The target is the Mth938 domain-containing protein.

Target sequence: MMSSPEIASLSWGQMMVKGCSTTYKDCKVWPGGSRTWDWRETGTNHSPGVQPADLEEVVKKGVKTLVIGRGMSEALQVPASTVEYLKKNGIDVLVLQTEKAVKEYNALVAQGVKVGGVFHSTC

Starting binder sequence: VSRYERELRAASRLLKRHFTAAERREMGRSPRAYRRVFDRLARRLPGLRREIYRTMEFLMPNW

Folding the sequences together gives this model.
Amino acid sequence: MMSSPEIASLSWGQMMVKGCSTTYKDCKVWPGGSRTWDWRETGTNHSPGVQPADLEEVVKKGVKTLVIGRGMSEALQVPASTVEYLKKNGIDVLVLQTEKAVKEYNALVAQGVKVGGVFHSTC
Amino acid sequence: VSRYERELRAASRLLKRHFTAAERREMGRSPRAYRRVFDRLARRLPGLRREIYRTMEFLMPNW
Repeated sequence: MMSSPEIASLSWGQMMVKGCSTTYKDCKVWPGGSRTWDWRETGTNHSPGVQPADLEEVVKKGVKTLVIGRGMSEALQVPASTVEYLKKNGIDVLVLQTEKAVKEYNALVAQGVKVGGVFHSTC
Repeated sequence: VSRYERELRAASRLLKRHFTAAERREMGRSPRAYRRVFDRLARRLPGLRREIYRTMEFLMPNW
């Protein structure tokens, strides 16, 4: 079983994942990996916000919990339909301001939970 | 280190060094507020104008 990587640092517009040399602005993480979360791939905007398509890659890794960081100023919306998509896949979802989201994500990592996340580190 | 990563690190350093927490909140309110914050920074630091606007455009896709 691959473990979920710890987020090593967060500041406005910048994230680092432990064990990864990549610097991220927006980031997806899952058990065994991470990559840039590029909203152009799905056509996501701050409103109406996060789409199931943004989460599908992480969901397919079989996570128990998915943490959504909705921005340092909470500008990124997370529609109820996206939350319901996760619930239909049996996934516990946390939608939080990104600083709090990183703290909760790392706490779940420390507990050995199979946790994934998507994090917006700007507004 | 990729070109994208170098650009992102440069952008992040500029934001950390020159924007206040209040400005970071302001820039998140709308696309117009985002541009306004960068315009104000460019007026404040004219010697960095090219770098400031490069950073603005680099981050714009999902500000």

All structures are computer models, and the effects on binding are predicted from them rather than measured.

## Trial 1

The mutations S12N and L15V change helix 1 of the starting binder, which has no reliable placement on the target and thus no assignable contacts. The pair is computed to be favorable, and this variant becomes the template, the design on which further mutations are made. Binder Asn12 lies against target Gly13 and hydrogen-bonds to its backbone, while Val15 rests on target Trp12. Either the polar or the hydrophobic contact could help seat the helix.

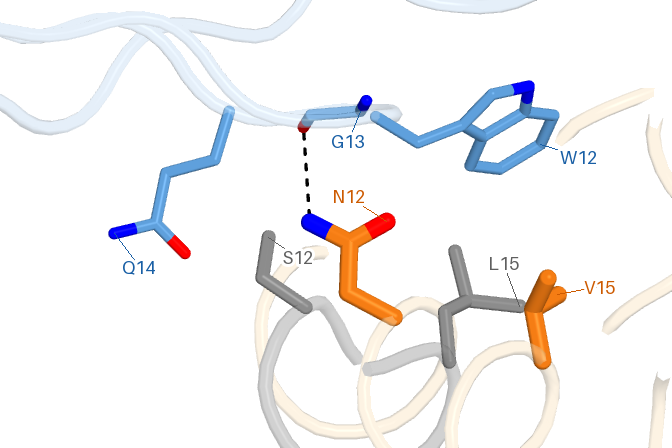
S12N and L15V near target Trp12, Gly13 and Gln14, with old side chains gray, new ones orange and target residues blue. The close-ups each come from a single predicted structure, whose polar contacts are dashed; only those that persist from model to model count as bonds in the text.

## Trial 2

Y4W, R24M and N62S alter helix 1, helix 2 and the C-terminal loop. Binder Arg24 lies against target Trp12, Tyr4 grazes target Lys25 and Thr36, and Asn62 grazes target Trp39 and His46. The combination is computed to be unfavorable. The variant cannot be placed with confidence, so the cause remains open.

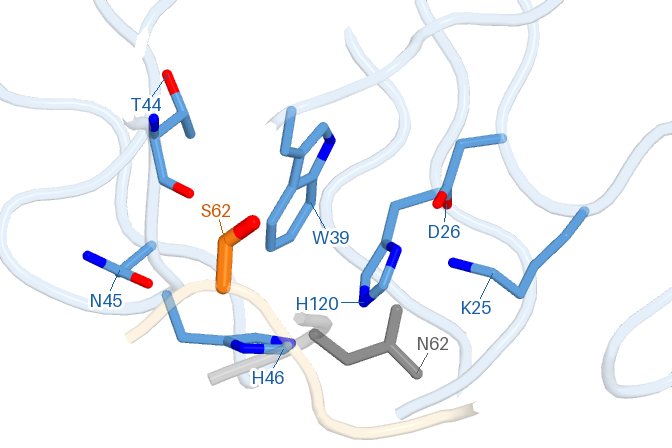
N62S overlaid on the template's pose, near target Lys25, Trp39 and His46.

## Trial 3

N62D and W63F change the binder's last two residues. Asn62 sits at the edge of target Trp39 and His46, and Trp63 rests against target His46 and Ala75. The computed effect is unfavorable, and no dependable binding mode emerges. An added negative charge near target Asp26 or a smaller terminal ring might be responsible.

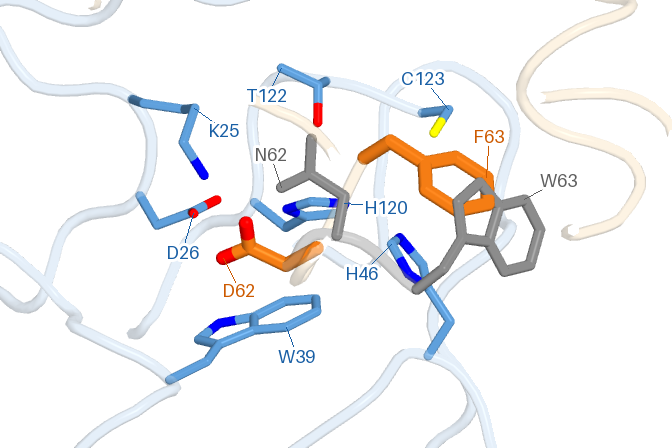
N62D and W63F overlaid on the template's pose, near target Asp26, Trp39 and His46.

## Trial 4

E5S in helix 1 accompanies N62F in the loop. Binder Glu5 lies against target Thr23 and hydrogen-bonds to its backbone and side chain, whereas Asn62 only brushes target Trp39 and His46. These mutations are computed to be strongly unfavorable. The variant's position is uncertain, but serine is probably too short to reproduce the glutamate's bonds.

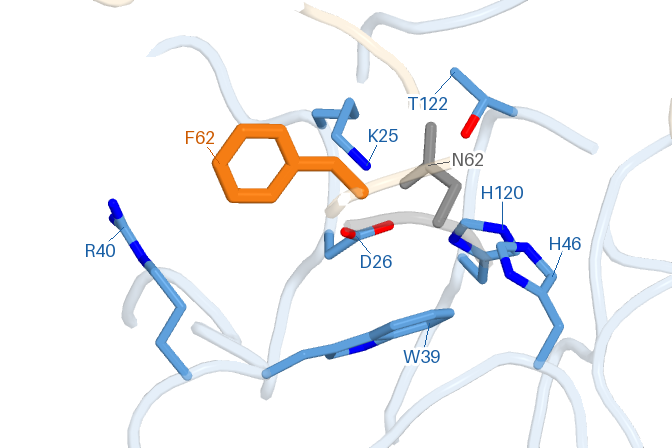
N62F with target Lys25, Trp39 and His46.

## Trial 5

In the binder's terminal loop, P61Y replaces a proline with no persistent target contact, and W63L replaces the indole lying on target His46 and Ala75. The result is computed to be unfavorable, with no well-defined complex. Losing proline may loosen the loop, and leucine lacks tryptophan's broad, flat surface.

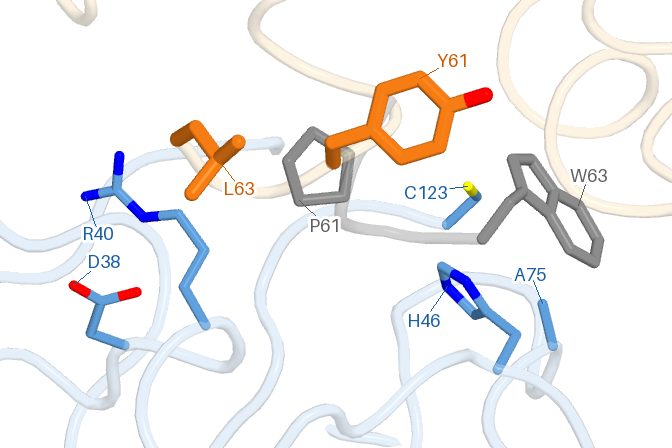
P61Y and W63L overlaid on the template's pose, near target His46, Ala75 and Cys123.

## Trial 6

This trial combines E5I, M27E and P61A. Binder Glu5 hydrogen-bonds to target Thr23, Met27 in helix 2 contacts target Trp12, and Pro61 has no regular partner. Together they are computed to be highly unfavorable, leaving the binder without a reliable placement. Isoleucine's side chain cannot hydrogen-bond, and glutamate puts a charge at a hydrophobic contact; either could be costly.

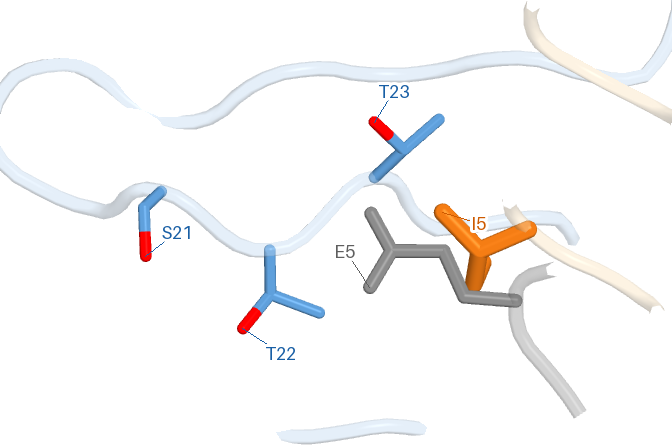
E5I with target Ser21, Thr22 and Thr23.

## Trial 7

N12S restores the starting serine in helix 1, and R24Q removes a positive charge from helix 2. In the template, Asn12 bonds to the backbone of target Gly13, and Arg24 leans on target Trp12. The pair is computed to be strongly favorable and is carried forward.

Binder Ser12 hydrogen-bonds to target Gln14 and the Trp12 backbone, fitting against Gly13 and Gln14. Gln24 keeps the Trp12 contact and bonds through its own backbone to target Ser73. Elsewhere, binder Lys16 gains packing and a hydrogen bond with target Ser11, and the Asn62 backbone bonds to target Lys25. The smaller serine may let the helix settle closer, although its share cannot be separated from that of Gln24.

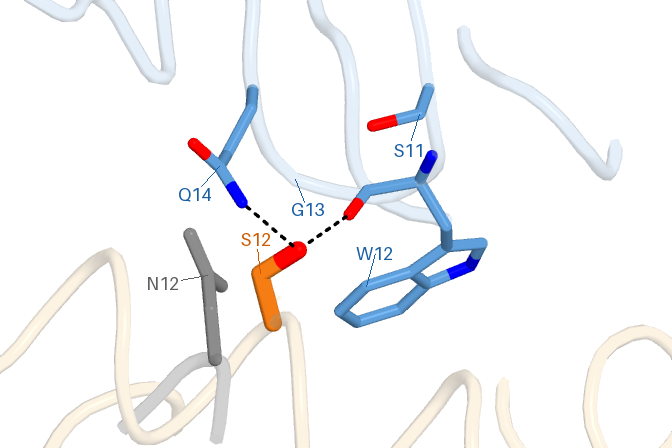
N12S with target Ser11, Trp12, Gly13 and Gln14.

## Trial 8

Y4R, R25W and Y34F fall in helices 1, 2 and 3. Binder Tyr4 and Arg25 make only glancing contact with target Lys25 and Ser73, respectively, and Tyr34 has no consistent partner. Computed to be favorable, all three enter the template.

Binder Trp25 now covers target Ser73 and Glu74, Phe34 meets target Cys123, and Arg29 gains a hydrogen bond to the Ser73 backbone. Arg4 makes no lasting contact. The added aromatic packing plausibly explains the gain, though neither ring is tested alone.

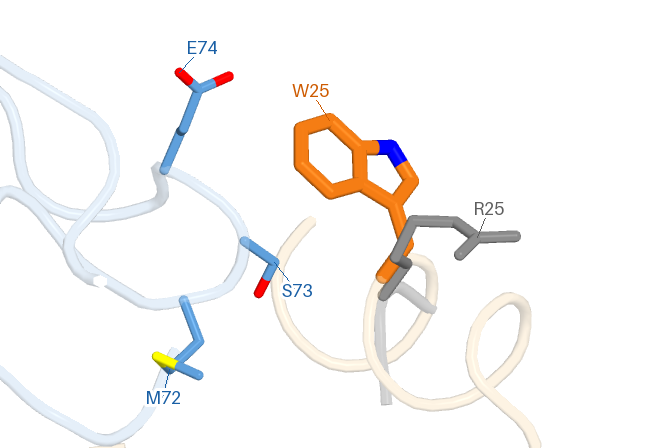
R25W with target Met72, Ser73 and Glu74.

## Trial 9

K16V replaces the helix 1 lysine that hydrogen-bonds to target Ser11, and N62E replaces the loop asparagine whose backbone bonds to target Lys25 and Thr122. The change is computed to be markedly unfavorable. Val16 only skims target Trp12. Glu62 forms a salt bridge with target Lys25 and a backbone bond to His46, but lies near the like-charged Asp26. Binder Gln24 loses target Trp12, and Trp63 loses target Ala75 and Thr122. Repulsion and lost contacts seem to outweigh the salt bridge.

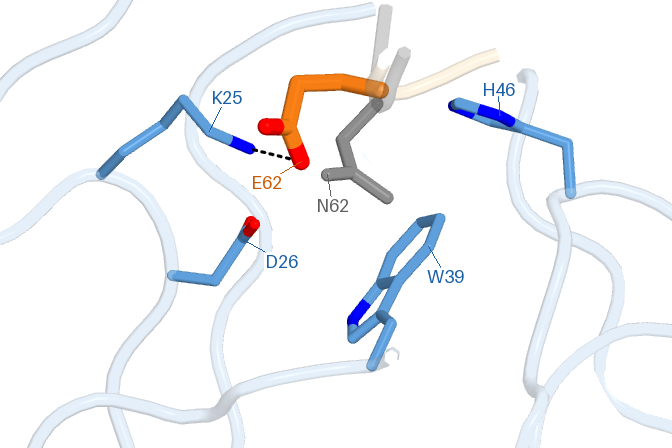
N62E with target Lys25, Asp26, Trp39 and His46.

## Trial 10

E5M, M27F and G28E are made together. Binder Glu5 bonds to the target Thr23 backbone; in helix 2, Met27 contacts target Trp12 and Cys123, and Gly28 grazes target Ser73, Ala75 and Cys123. The computed outcome is strongly unfavorable. No clear binding mode results, perhaps because larger side chains crowd helix 2 or because methionine cannot keep the Thr23 bond.

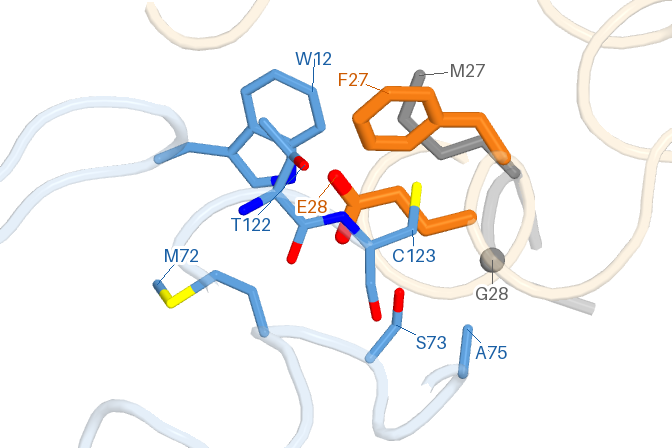
M27F and G28E overlaid on the template's pose, near target Trp12, Ser73 and Cys123.

## Trial 11

V15L and M27L put leucine at two binder positions that touch target Trp12, with Met27 also reaching target Cys123. The pair is computed to be highly unfavorable. Like the starting binder, which also has Leu15, this variant lacks a dependable placement. Side-chain shape, beyond hydrophobicity alone, appears to matter around Trp12.

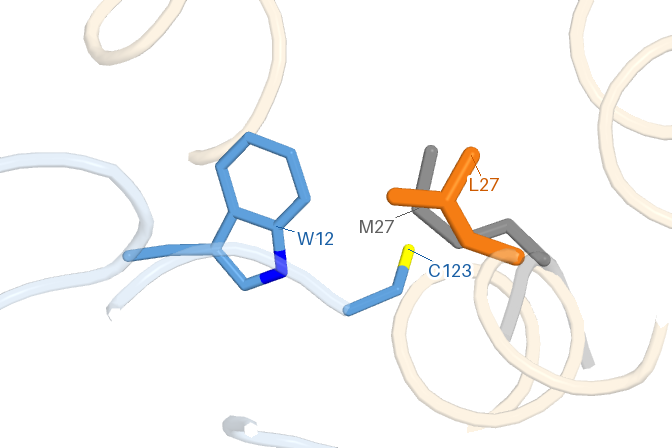
M27L overlaid on the template's pose, near target Trp12 and Cys123.

## Trial 12

S12Y and K16N lie one turn apart in helix 1, where Ser12 hydrogen-bonds to target Trp12 and Gln14, and Lys16 to target Ser11. Their effect is computed to be strongly unfavorable. Tyr12 spreads over target Trp12, Gly13 and Gln14, and Asn16 contacts Trp12 and bonds to its backbone. The backbones of binder Trp25 and Gly28 gain bonds to target Ser73, but Glu5 and Leu8 lose target Thr23 and Lys25. The bulky ring may shift the binder and lift the start of helix 1.

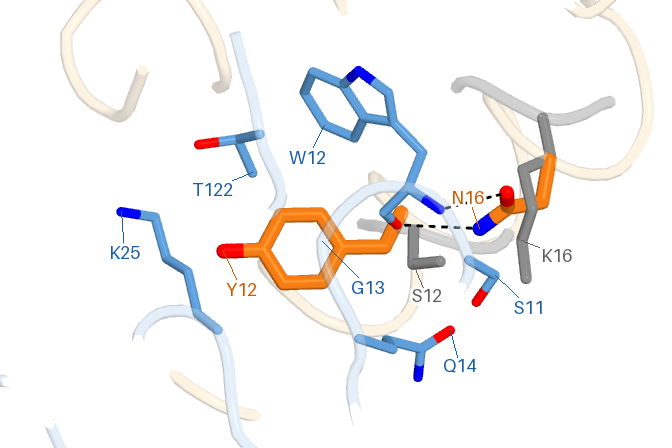
S12Y and K16N with target Ser11, Trp12, Gly13 and Gln14.

## Trial 13

S12E changes the serine bonded to target Trp12 and Gln14, while W25H changes the tryptophan covering target Ser73 and Glu74. This combination is computed to be very unfavorable, and the complex is poorly defined. Glutamate may be too large for the serine's site, and histidine offers less packing surface than tryptophan.

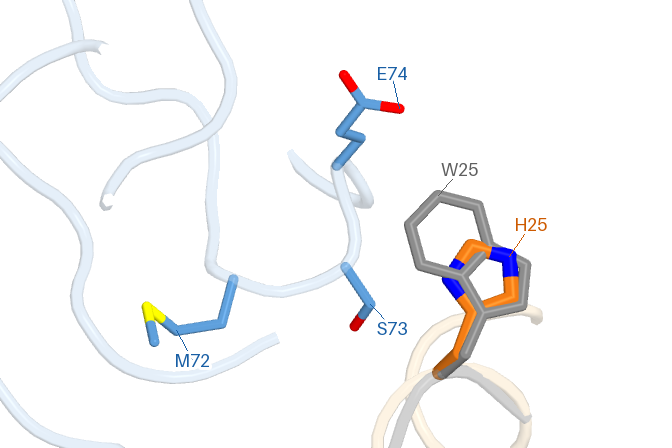
W25H overlaid on the template's pose, near target Met72, Ser73 and Glu74.

## Trial 14

N62Y and W63Q alter the binder's tail. Its backbone bonds to target Lys25, Thr122 and Cys123, and Trp63 nestles against target His46, Ala75 and Cys123. The mutations are computed to be markedly unfavorable. Tyr62 rests on Lys25, and Gln63 makes only a backbone bond to His46. Binder Lys16 and Trp25 gain bonds to target Gln14 and Ser73, but Phe34 loses Cys123. Losing the indole and the tail's original backbone bonds is the likely cost.

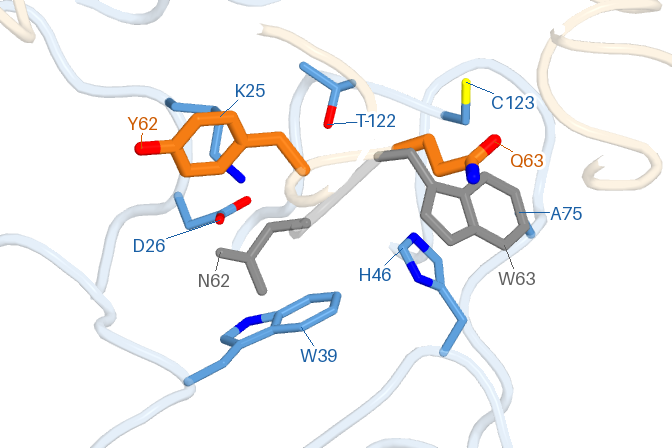
N62Y and W63Q with target Lys25, His46, Ala75 and Cys123.

## Trial 15

R9Y and R29H replace two binder arginines. Arg9 in helix 1 lies along target Gln14 and bonds to Thr23, while Arg29 in helix 2 bonds to the target Ser73 backbone. The exchange is computed to be unfavorable. Tyr9 scarcely reaches Gln14, His29 has no stable contact, and Glu5 loses its packing against Thr23, although Lys16 gains a bond to Gln14. The rings probably lack arginine's flexible reach.

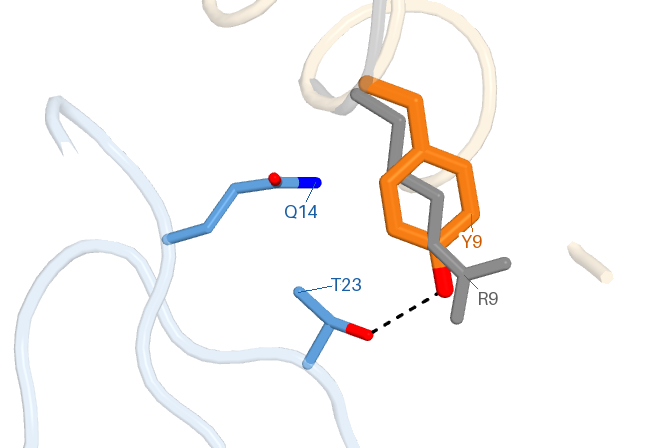
R9Y with target Gln14 and Thr23.

## Trial 16

S12Y, Q24R and W63F span the interface. Binder Ser12 bonds to target Trp12 and Gln14, Gln24 contacts target Trp12 and Ser73, and Trp63 lies against target His46, Ala75 and Cys123. The set is computed to be strongly unfavorable.

Tyr12 contacts target Trp12, Gly13, Lys25 and Thr122. Arg24 keeps Trp12 without the Ser73 bond, and Phe63 retains the tryptophan's contacts except Ala75. Binder Lys16 and Asn62 gain interactions with target Trp12 and Lys25, but Leu8, Phe34 and Leu59 lose their packing against target Lys25, Cys123 and Trp12, respectively. As in trial 12, tyrosine may displace other parts of the binder, though it is again not tested alone.

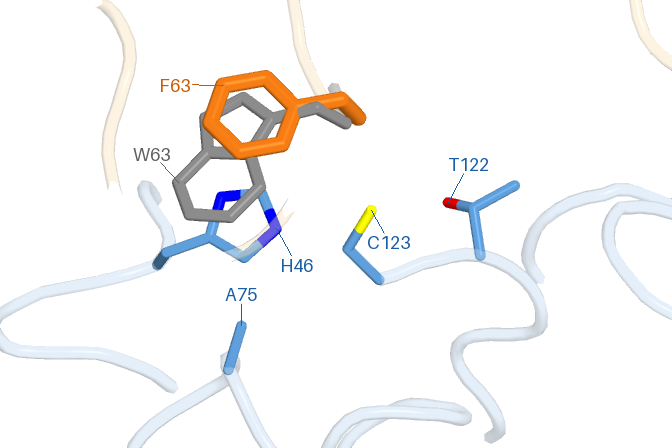
W63F with target His46, Ala75, Thr122 and Cys123.

## Trial 17

L8Y and R9H change neighbors in helix 1, where Leu8 contacts target Lys25 and Arg9 spans target Gln14 and Thr23. The computed effect is highly unfavorable. Tyr8 still touches Lys25, and His9 hydrogen-bonds to Gln14. The missing Thr23 bond may contribute, but the contacts do not explain so large a change.

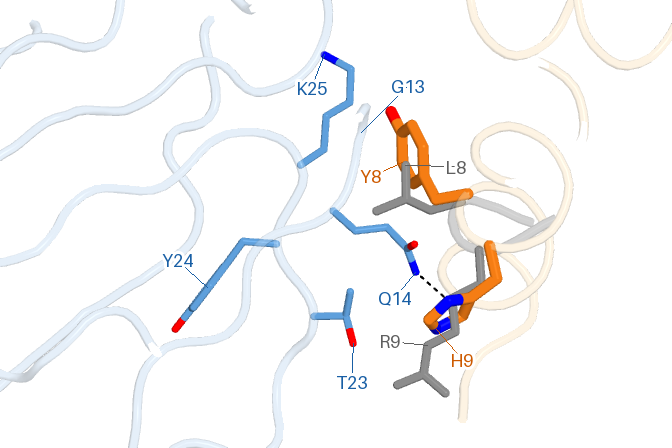
L8Y and R9H with target Gln14, Thr23 and Lys25.

## Trial 18

L8E replaces the leucine lying against target Lys25, and W63Q replaces the tryptophan on target His46, Ala75 and Cys123. The pair is computed to be strongly unfavorable, with no reliable placement. Any attraction between Glu8 and target Lys25 apparently fails to offset the loss of nonpolar surface.

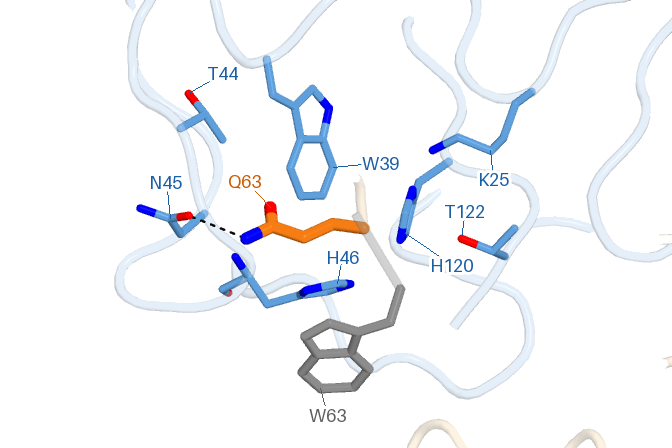
W63Q with target Trp39, His46 and Thr122.

## Final design and target preferences

The best design by prediction is the trial 8 variant. It carries Y4R, L15V, R24Q, R25W and Y34F, which together are computed to be strongly favorable relative to the start.

Final binder sequence: VSRRERELRAASRLVKRHFTAAEQWEMGRSPRAFRRVFDRLARRLPGLRREIYRTMEFLMPNW

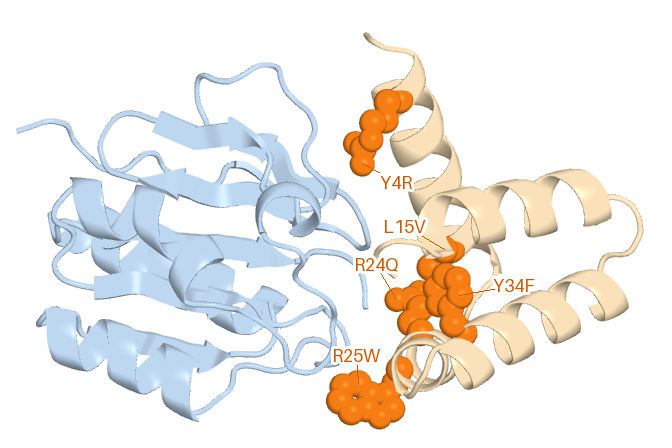
The final complex, with the target pale blue, the binder pale orange and side chains that differ from the start as orange spheres.

The predictions favor a binder that surrounds target Trp12 with Val15, Gln24, Met27 and Leu59, and rests Leu8 on target Lys25. Along helix 1 they favor a small hydrogen-bonding serine at position 12, flanked by long polar side chains: Glu5 and Arg9 for target Thr23, and Lys16 for target Ser11. Aromatic residues are preferred at binder positions 25, 34 and 63. Trp25 covers target Ser73 and Glu74, supported by the Arg29 hydrogen bond, while Phe34 meets target Cys123. Trp63 fits against target His46, Ala75 and Cys123, with the tail's backbone bonded to Lys25, Thr122 and Cys123.

Because every mutation is tested in combination, the preferences at single positions are inferences. The predictions argue against bulk at binder positions 12 and 28, reshaped side chains at 15 and 27, and replacing Leu8 or the long polar residues at 5, 9, 16 and 29. They also disfavor an acid at position 62, near target Asp26, and smaller substitutes for binder Trp25 or Trp63.